User: The target is the PucR C-terminal helix-turn-helix domain-containing protein from Lactobacillus sp. CBA3605.

Target sequence: MERQLFDQDHKQAIGTISHSLLPQLATLHRHELTTLADDCLANTDNQQLIIALYQTQGNVRQAATHLFLHRNTLLYRIDKFERCSGFNLKSMDDLVYCYLLTLAQVTN

Starting minibinder: DDDDDDDEEFREMIRILLRIIRRLMARIRARLARARDPAERRSLISALDFLLRLEEIFERYLGNEGPSPDEMFELLIDAIQDSRDTYRRRYSAQ

All structures and binding outcomes here are computed, not measured.

What does the first candidate, D2N/F50S, do?

Model: Binder D2 sits near the like-charged target E2, while F50, in helix 2, rests against target L25, L28 and H29. Predicted binding is weaker. S50 hydrogen-bonds to H29 and N2 has no lasting contact, so losing the ring's packing probably outweighs any relief of repulsion. The starting design remains the baseline, on which candidates are built until one improves on it.

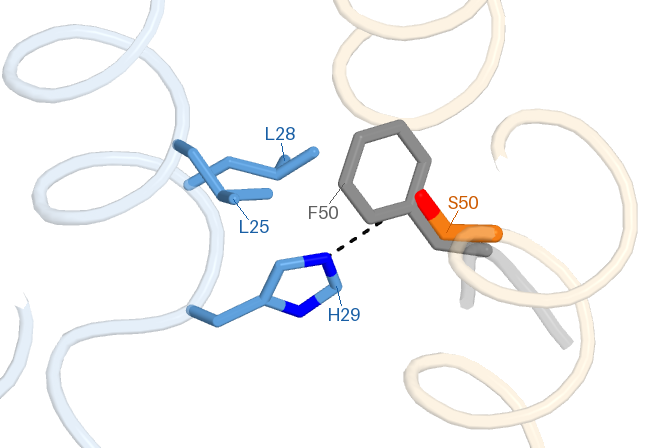
F50S, with the old side chain gray, the new one orange, and target L25, L28 and H29 blue. Throughout, dashed lines are the polar contacts of just the one model drawn; only those that persist from model to model count as bonds in the text.

User: What about D6E/F10T in helix 1?

Model: D6 touches target F6, and F10 touches target A13. Predicted binding is essentially unchanged, so neither substitution is kept. E6 meets target H10 instead and T10 still reaches A13, suggesting that position 10 does not require a ring.

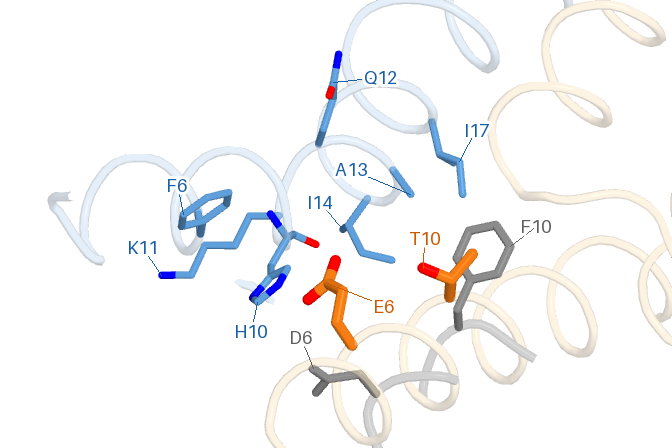
D6E/F10T beside target F6, H10, A13 and I14.

User: And L76V/R84W in helix 3?

Model: L76 grazes target L21, and R84 hydrogen-bonds to target Q24. The calculation strongly disfavors this pair. V76 stays marginal, W84 lies against target T27 and L28, and helix 2 loses contacts with target L25 and L28. The bulky ring may disturb neighboring packing as well as removing a hydrogen bond.

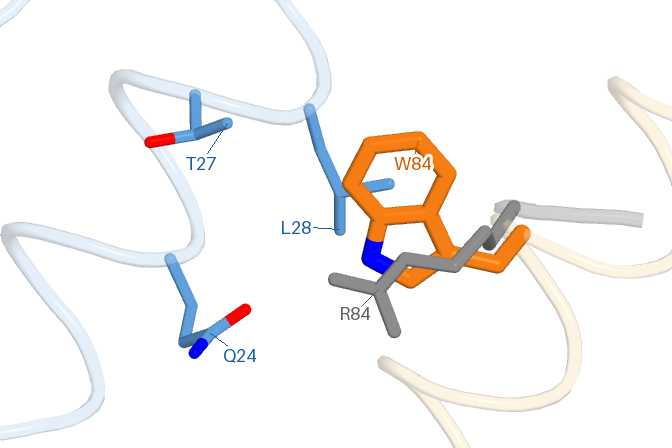
R84W with target Q24, T27 and L28.

User: How does F73M/I80L fare?

Model: In helix 3, F73 covers target T16 and I17, and I80 meets target Q24. This candidate is a poorer predicted binder. Both positions keep their partners and L80 adds target L21, but binder L54 leaves target L25. Shape seems to matter alongside hydrophobicity.

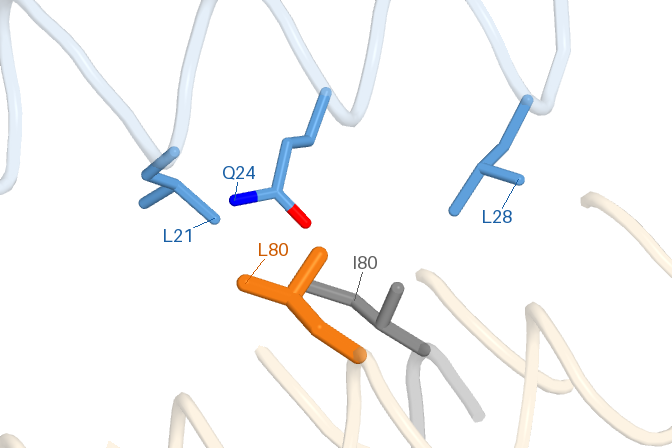
I80L with target L21, Q24 and L28.

User: What happens with L24F/R84Q?

Model: L24, in helix 1, nestles against target L33 and Y97, while R84 bonds to target Q24. The modelled interface deteriorates sharply. F24 also reaches target L100, but Q84 only brushes its partner, and binder R27 loses its hydrogen bond to the target L36 backbone. Binder L54 and S83 lose packing too, perhaps because the larger ring wedges the surfaces apart.

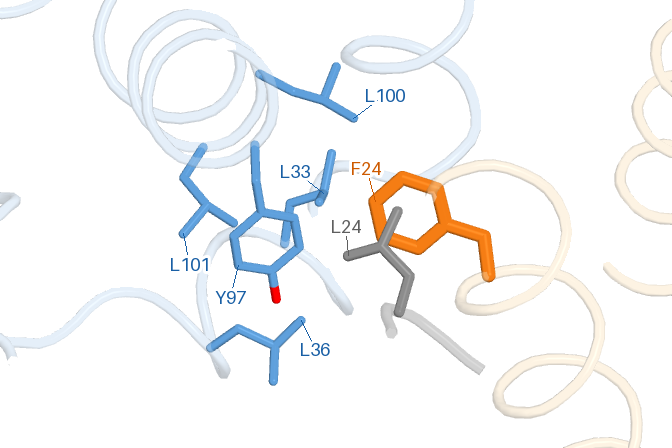
L24F among target L33, L36, Y97 and L100.

User: And the adjacent substitutions R23Q/L24V?

Model: R23 forms a salt bridge with target D94 and leans on target Y97, which L24 contacts along with target L33. Predicted binding is much weaker. Both new residues still touch Y97, but the salt bridge and the L33 contact disappear. Either the missing charge or valine's shorter reach could be responsible.

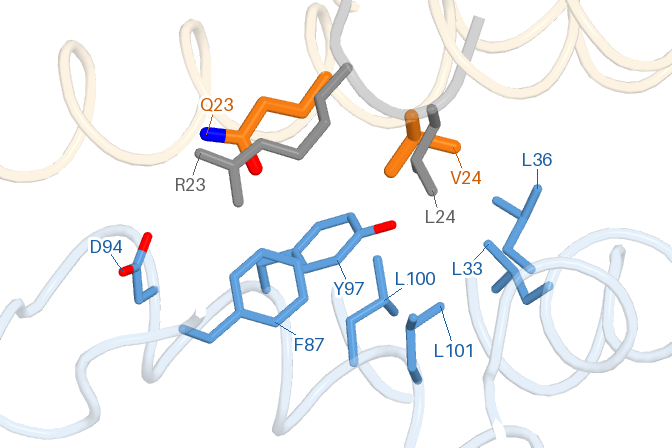
R23Q/L24V facing target L33, D94 and Y97.

User: What does R23P/L76V do?

Model: R23 engages target D94 and Y97, whereas L76 only skims target L21. This candidate is heavily disfavored by the calculation. No reliable pose emerges, so new contacts are unknown. Proline probably distorts helix 1 while removing the salt bridge, though L76V may contribute.

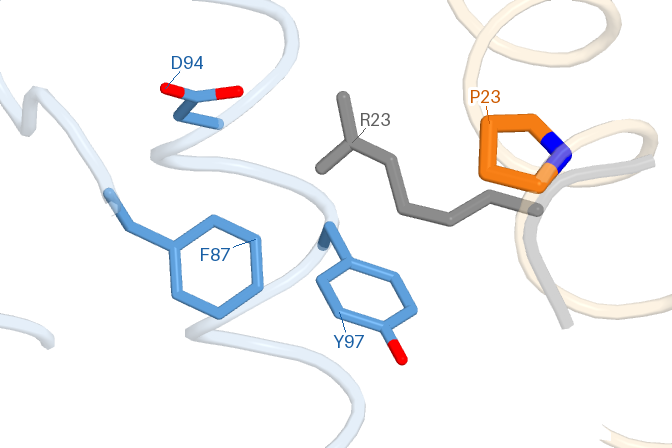
R23P with target F87, D94 and Y97.

User: How about I28V/I80M?

Model: I28, in helix 1, lightly touches target L36, and I80 sits against target Q24. The modelled interface deteriorates. V28 has no stable partner, while M80 keeps Q24 and adds target L28. With further contacts gained elsewhere, the contacts do not readily explain this result.

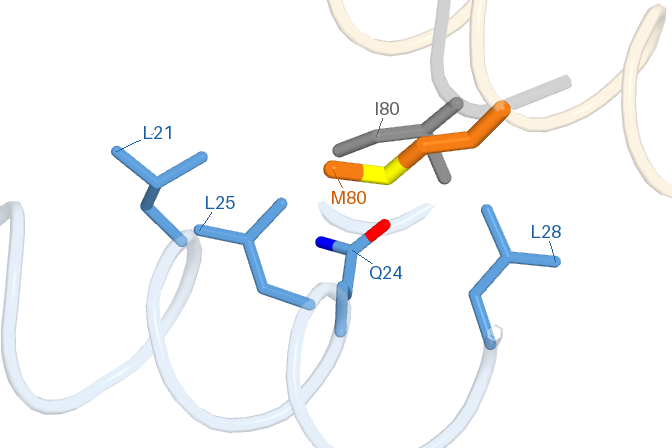
I80M near target L21, Q24, L25 and L28.

User: And I16V/I20E in helix 1?

Model: I16 contacts target M92 and D93, and I20 contacts target V96 and Y97. The result is a far poorer predicted binder, with no dependable placement on the target. Glutamate would put a negative charge on a hydrophobic patch near the target's acidic D93 and D94, a plausible cause that this pair cannot isolate.

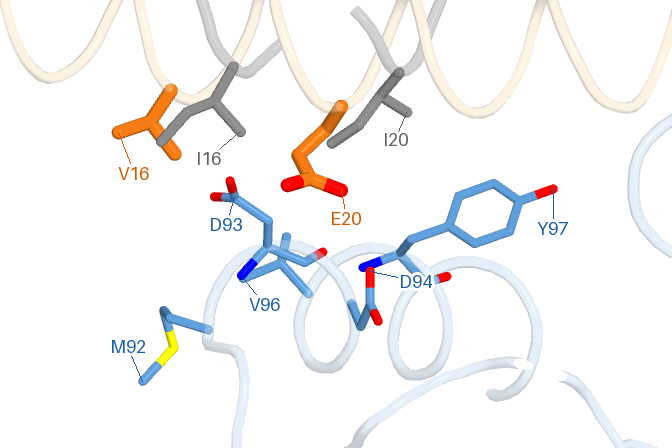
I16V/I20E opposite target M92, D93, V96 and Y97.

User: What comes of I14P/S46T?

Model: Binder I14, in helix 1, grazes target I17, and S46, in helix 2, grazes target H29. The calculation disfavors the pair. P14 brushes target S18 and T46 stays peripheral, but the binder shifts, losing contacts with target A13, L25 and L28. Proline's missing backbone hydrogen bond may bend the helix.

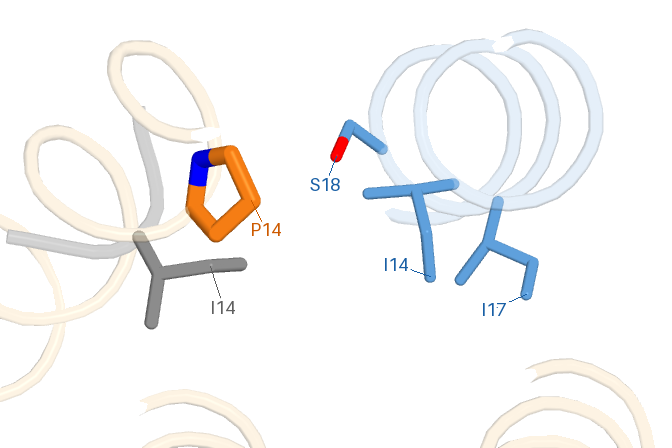
Binder I14P beside target I14, I17 and S18.

User: What about R19Q/L24F?

Model: R19, in helix 1, makes a salt bridge with target D93, and L24 fits against target L33 and Y97. Predicted binding is far weaker, and the pose is uncertain. Neutral glutamine cannot preserve the charge pairing, and phenylalanine may again crowd position 24.

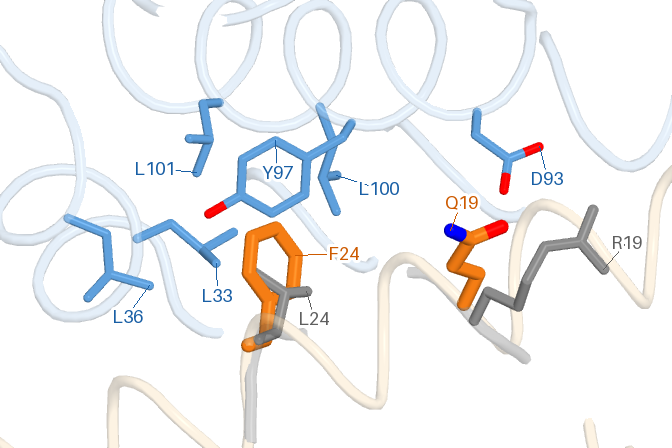
R19Q/L24F laid onto the earlier design's pose, with target L33, D93 and Y97.

User: How does F10L/D70N fare?

Model: F10 rests on target A13, while D70, in helix 3, has no regular partner. The modelled interface improves, and this candidate becomes the baseline. L10 contacts both A13 and target I14, while N70 remains unengaged. Leucine may fit this patch better than phenylalanine or threonine, although removing D70's charge could also help.

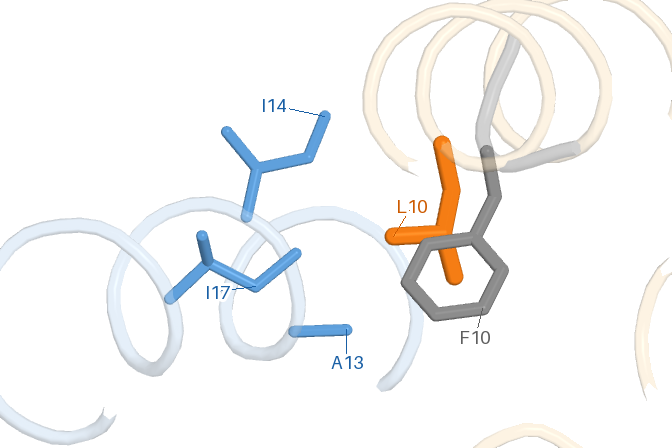
F10L with target A13, I14 and I17.

User: From that baseline, what does L24A/F58Y do?

Model: L24 meets target L33 and Y97, and F58, in helix 2, just reaches target L21. The calculation strongly disfavors this candidate and yields no trustworthy pose. Alanine may leave a cavity in the interface, and tyrosine's hydroxyl may be poorly accommodated.

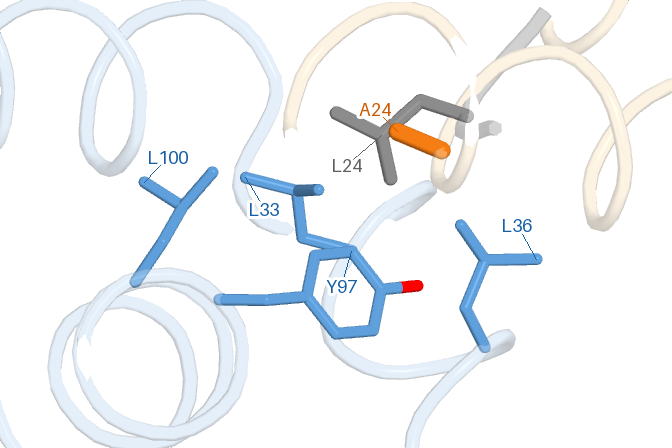
L24A among target L33, L36, Y97 and L100.

User: And R23Y/A47S?

Model: R23 pairs with target D94 and here touches target F87 and Y97. A47, in helix 2, tucks against target H29 and E32. The modelled interface deteriorates greatly. In a shifted pose, Y23 meets target L36, S47 makes only glancing contact, and binder L24 loses both its partners. Binder E12 also approaches the like-charged target D93. The lost salt bridge may help align helix 1.

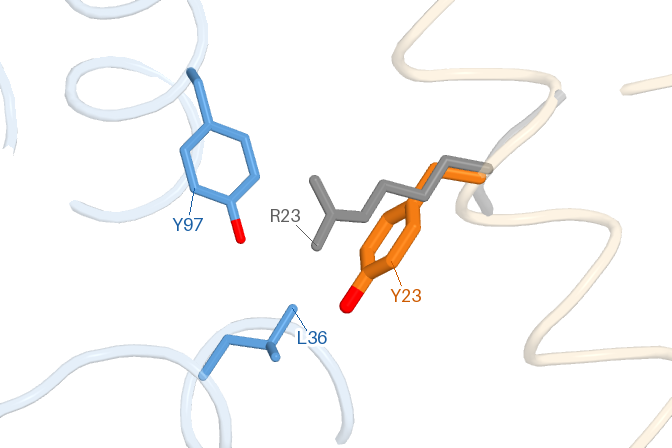
R23Y with target L36 and Y97, the old binder laid onto the new pose.

User: What happens with F58Y/Y91E?

Model: F58 skims target L21, and Y91, in helix 3, has no persistent target contact. This is a much poorer predicted binder. Neither position changes its target contacts, although others rearrange, with binder F73 leaving target T16. The contacts offer no clear explanation; the added polarity might disturb the binder's own fold.

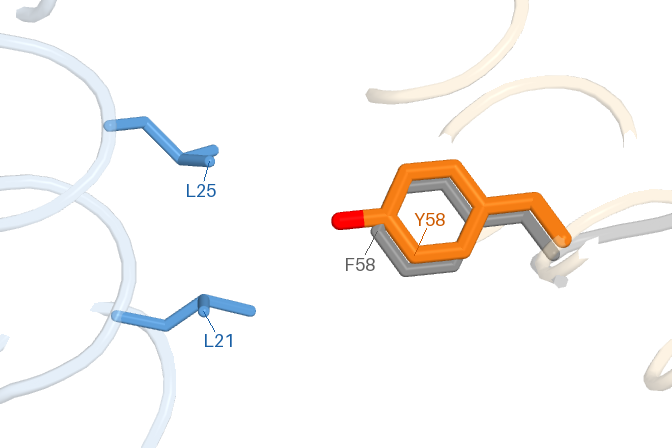
F58Y near target L21 and L25.

User: How about R27A/F73L?

Model: R27, in helix 1, lies against target L36 and hydrogen-bonds to its backbone and to target Y97. F73 covers target A13, T16 and I17. Predicted binding is weaker. L73 keeps those partners and A27 still touches L36, but the arginine's hydrogen bonds vanish, as does binder S83's bond to target H29. These losses are a likely cost, though F73L may share the blame.

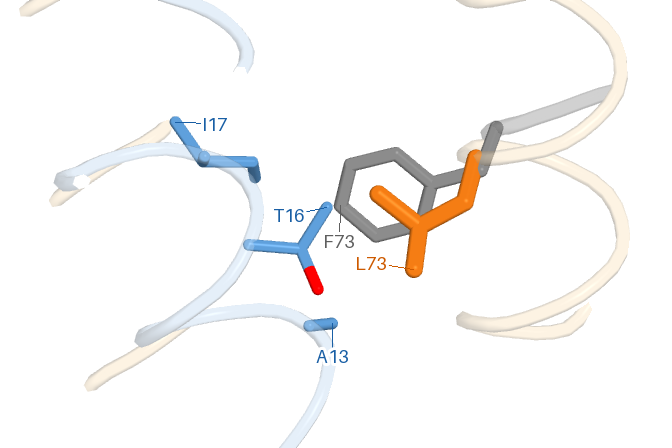
F73L against target A13, T16 and I17.

User: And I20V/L51F?

Model: I20 sits on target V96 and Y97, while L51, in helix 2, hardly reaches target L25. The calculation favors this candidate, making it the baseline. V20 retains both partners, F51 packs against target L33, and binder M13 gains target Y54. The ring plausibly fills spare space while valine preserves the hydrophobic contact, but their effects cannot be separated.

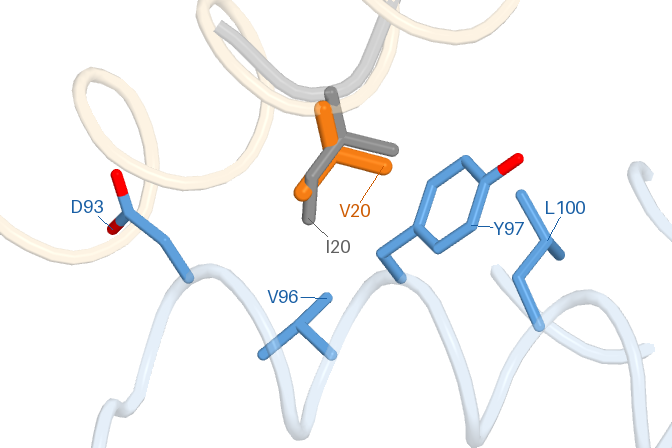
I20V with target D93, V96, Y97 and L100.

User: Which design is best overall?

Model: The best predicted binder carries F10L/I20V/L51F/D70N. It is favored over the start, and its interface is confidently modelled.

Final sequence: DDDDDDDEELREMIRILLRVIRRLMARIRARLARARDPAERRSLISALDFFLRLEEIFERYLGNEGPSPNEMFELLIDAIQDSRDTYRRRYSAQ

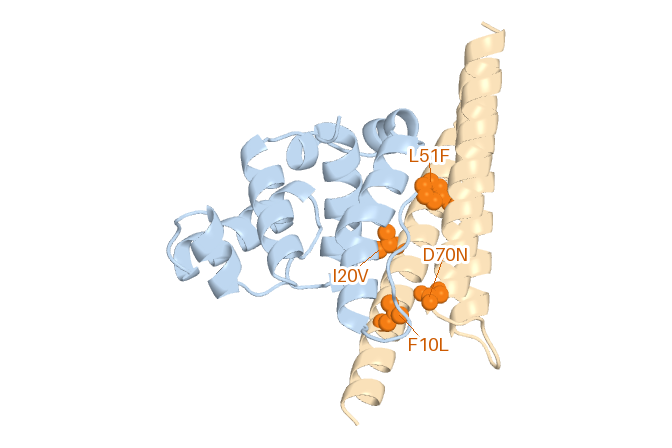
The final complex, with the target pale blue, the binder pale orange, and the side chains of F10L/I20V/L51F/D70N as orange spheres.

User: What does this target want from a binder?

Model: The predictions favor a closely fitted hydrophobic face across three helices. In helix 1, nonpolar L10, M13 and L17 cover the target's A13, I14 and I17, while aliphatic I16, V20 and L24 cover its M92, V96, Y97 and L33. Helix 2 offers small A47, aromatic F50 and F51, and L54 to the target stretch from L25 to L33. Helix 3 sets F73 against target T16 and I17, and I80 against target Q24 and L28.

Around that face, the favored designs keep arginines: R19 and R23 for target D93 and D94, R27 for the target's L36 backbone and Y97, and R84 for target Q24. Binder S83 adds a hydrogen bond to target H29.

The predictions argue against replacing those arginines, putting proline in helix 1, resizing binder L24, or introducing an acid at position 20, a small polar residue at 50 or tyrosine at 58. Because every candidate pairs two substitutions, each preference at a single position remains an inference.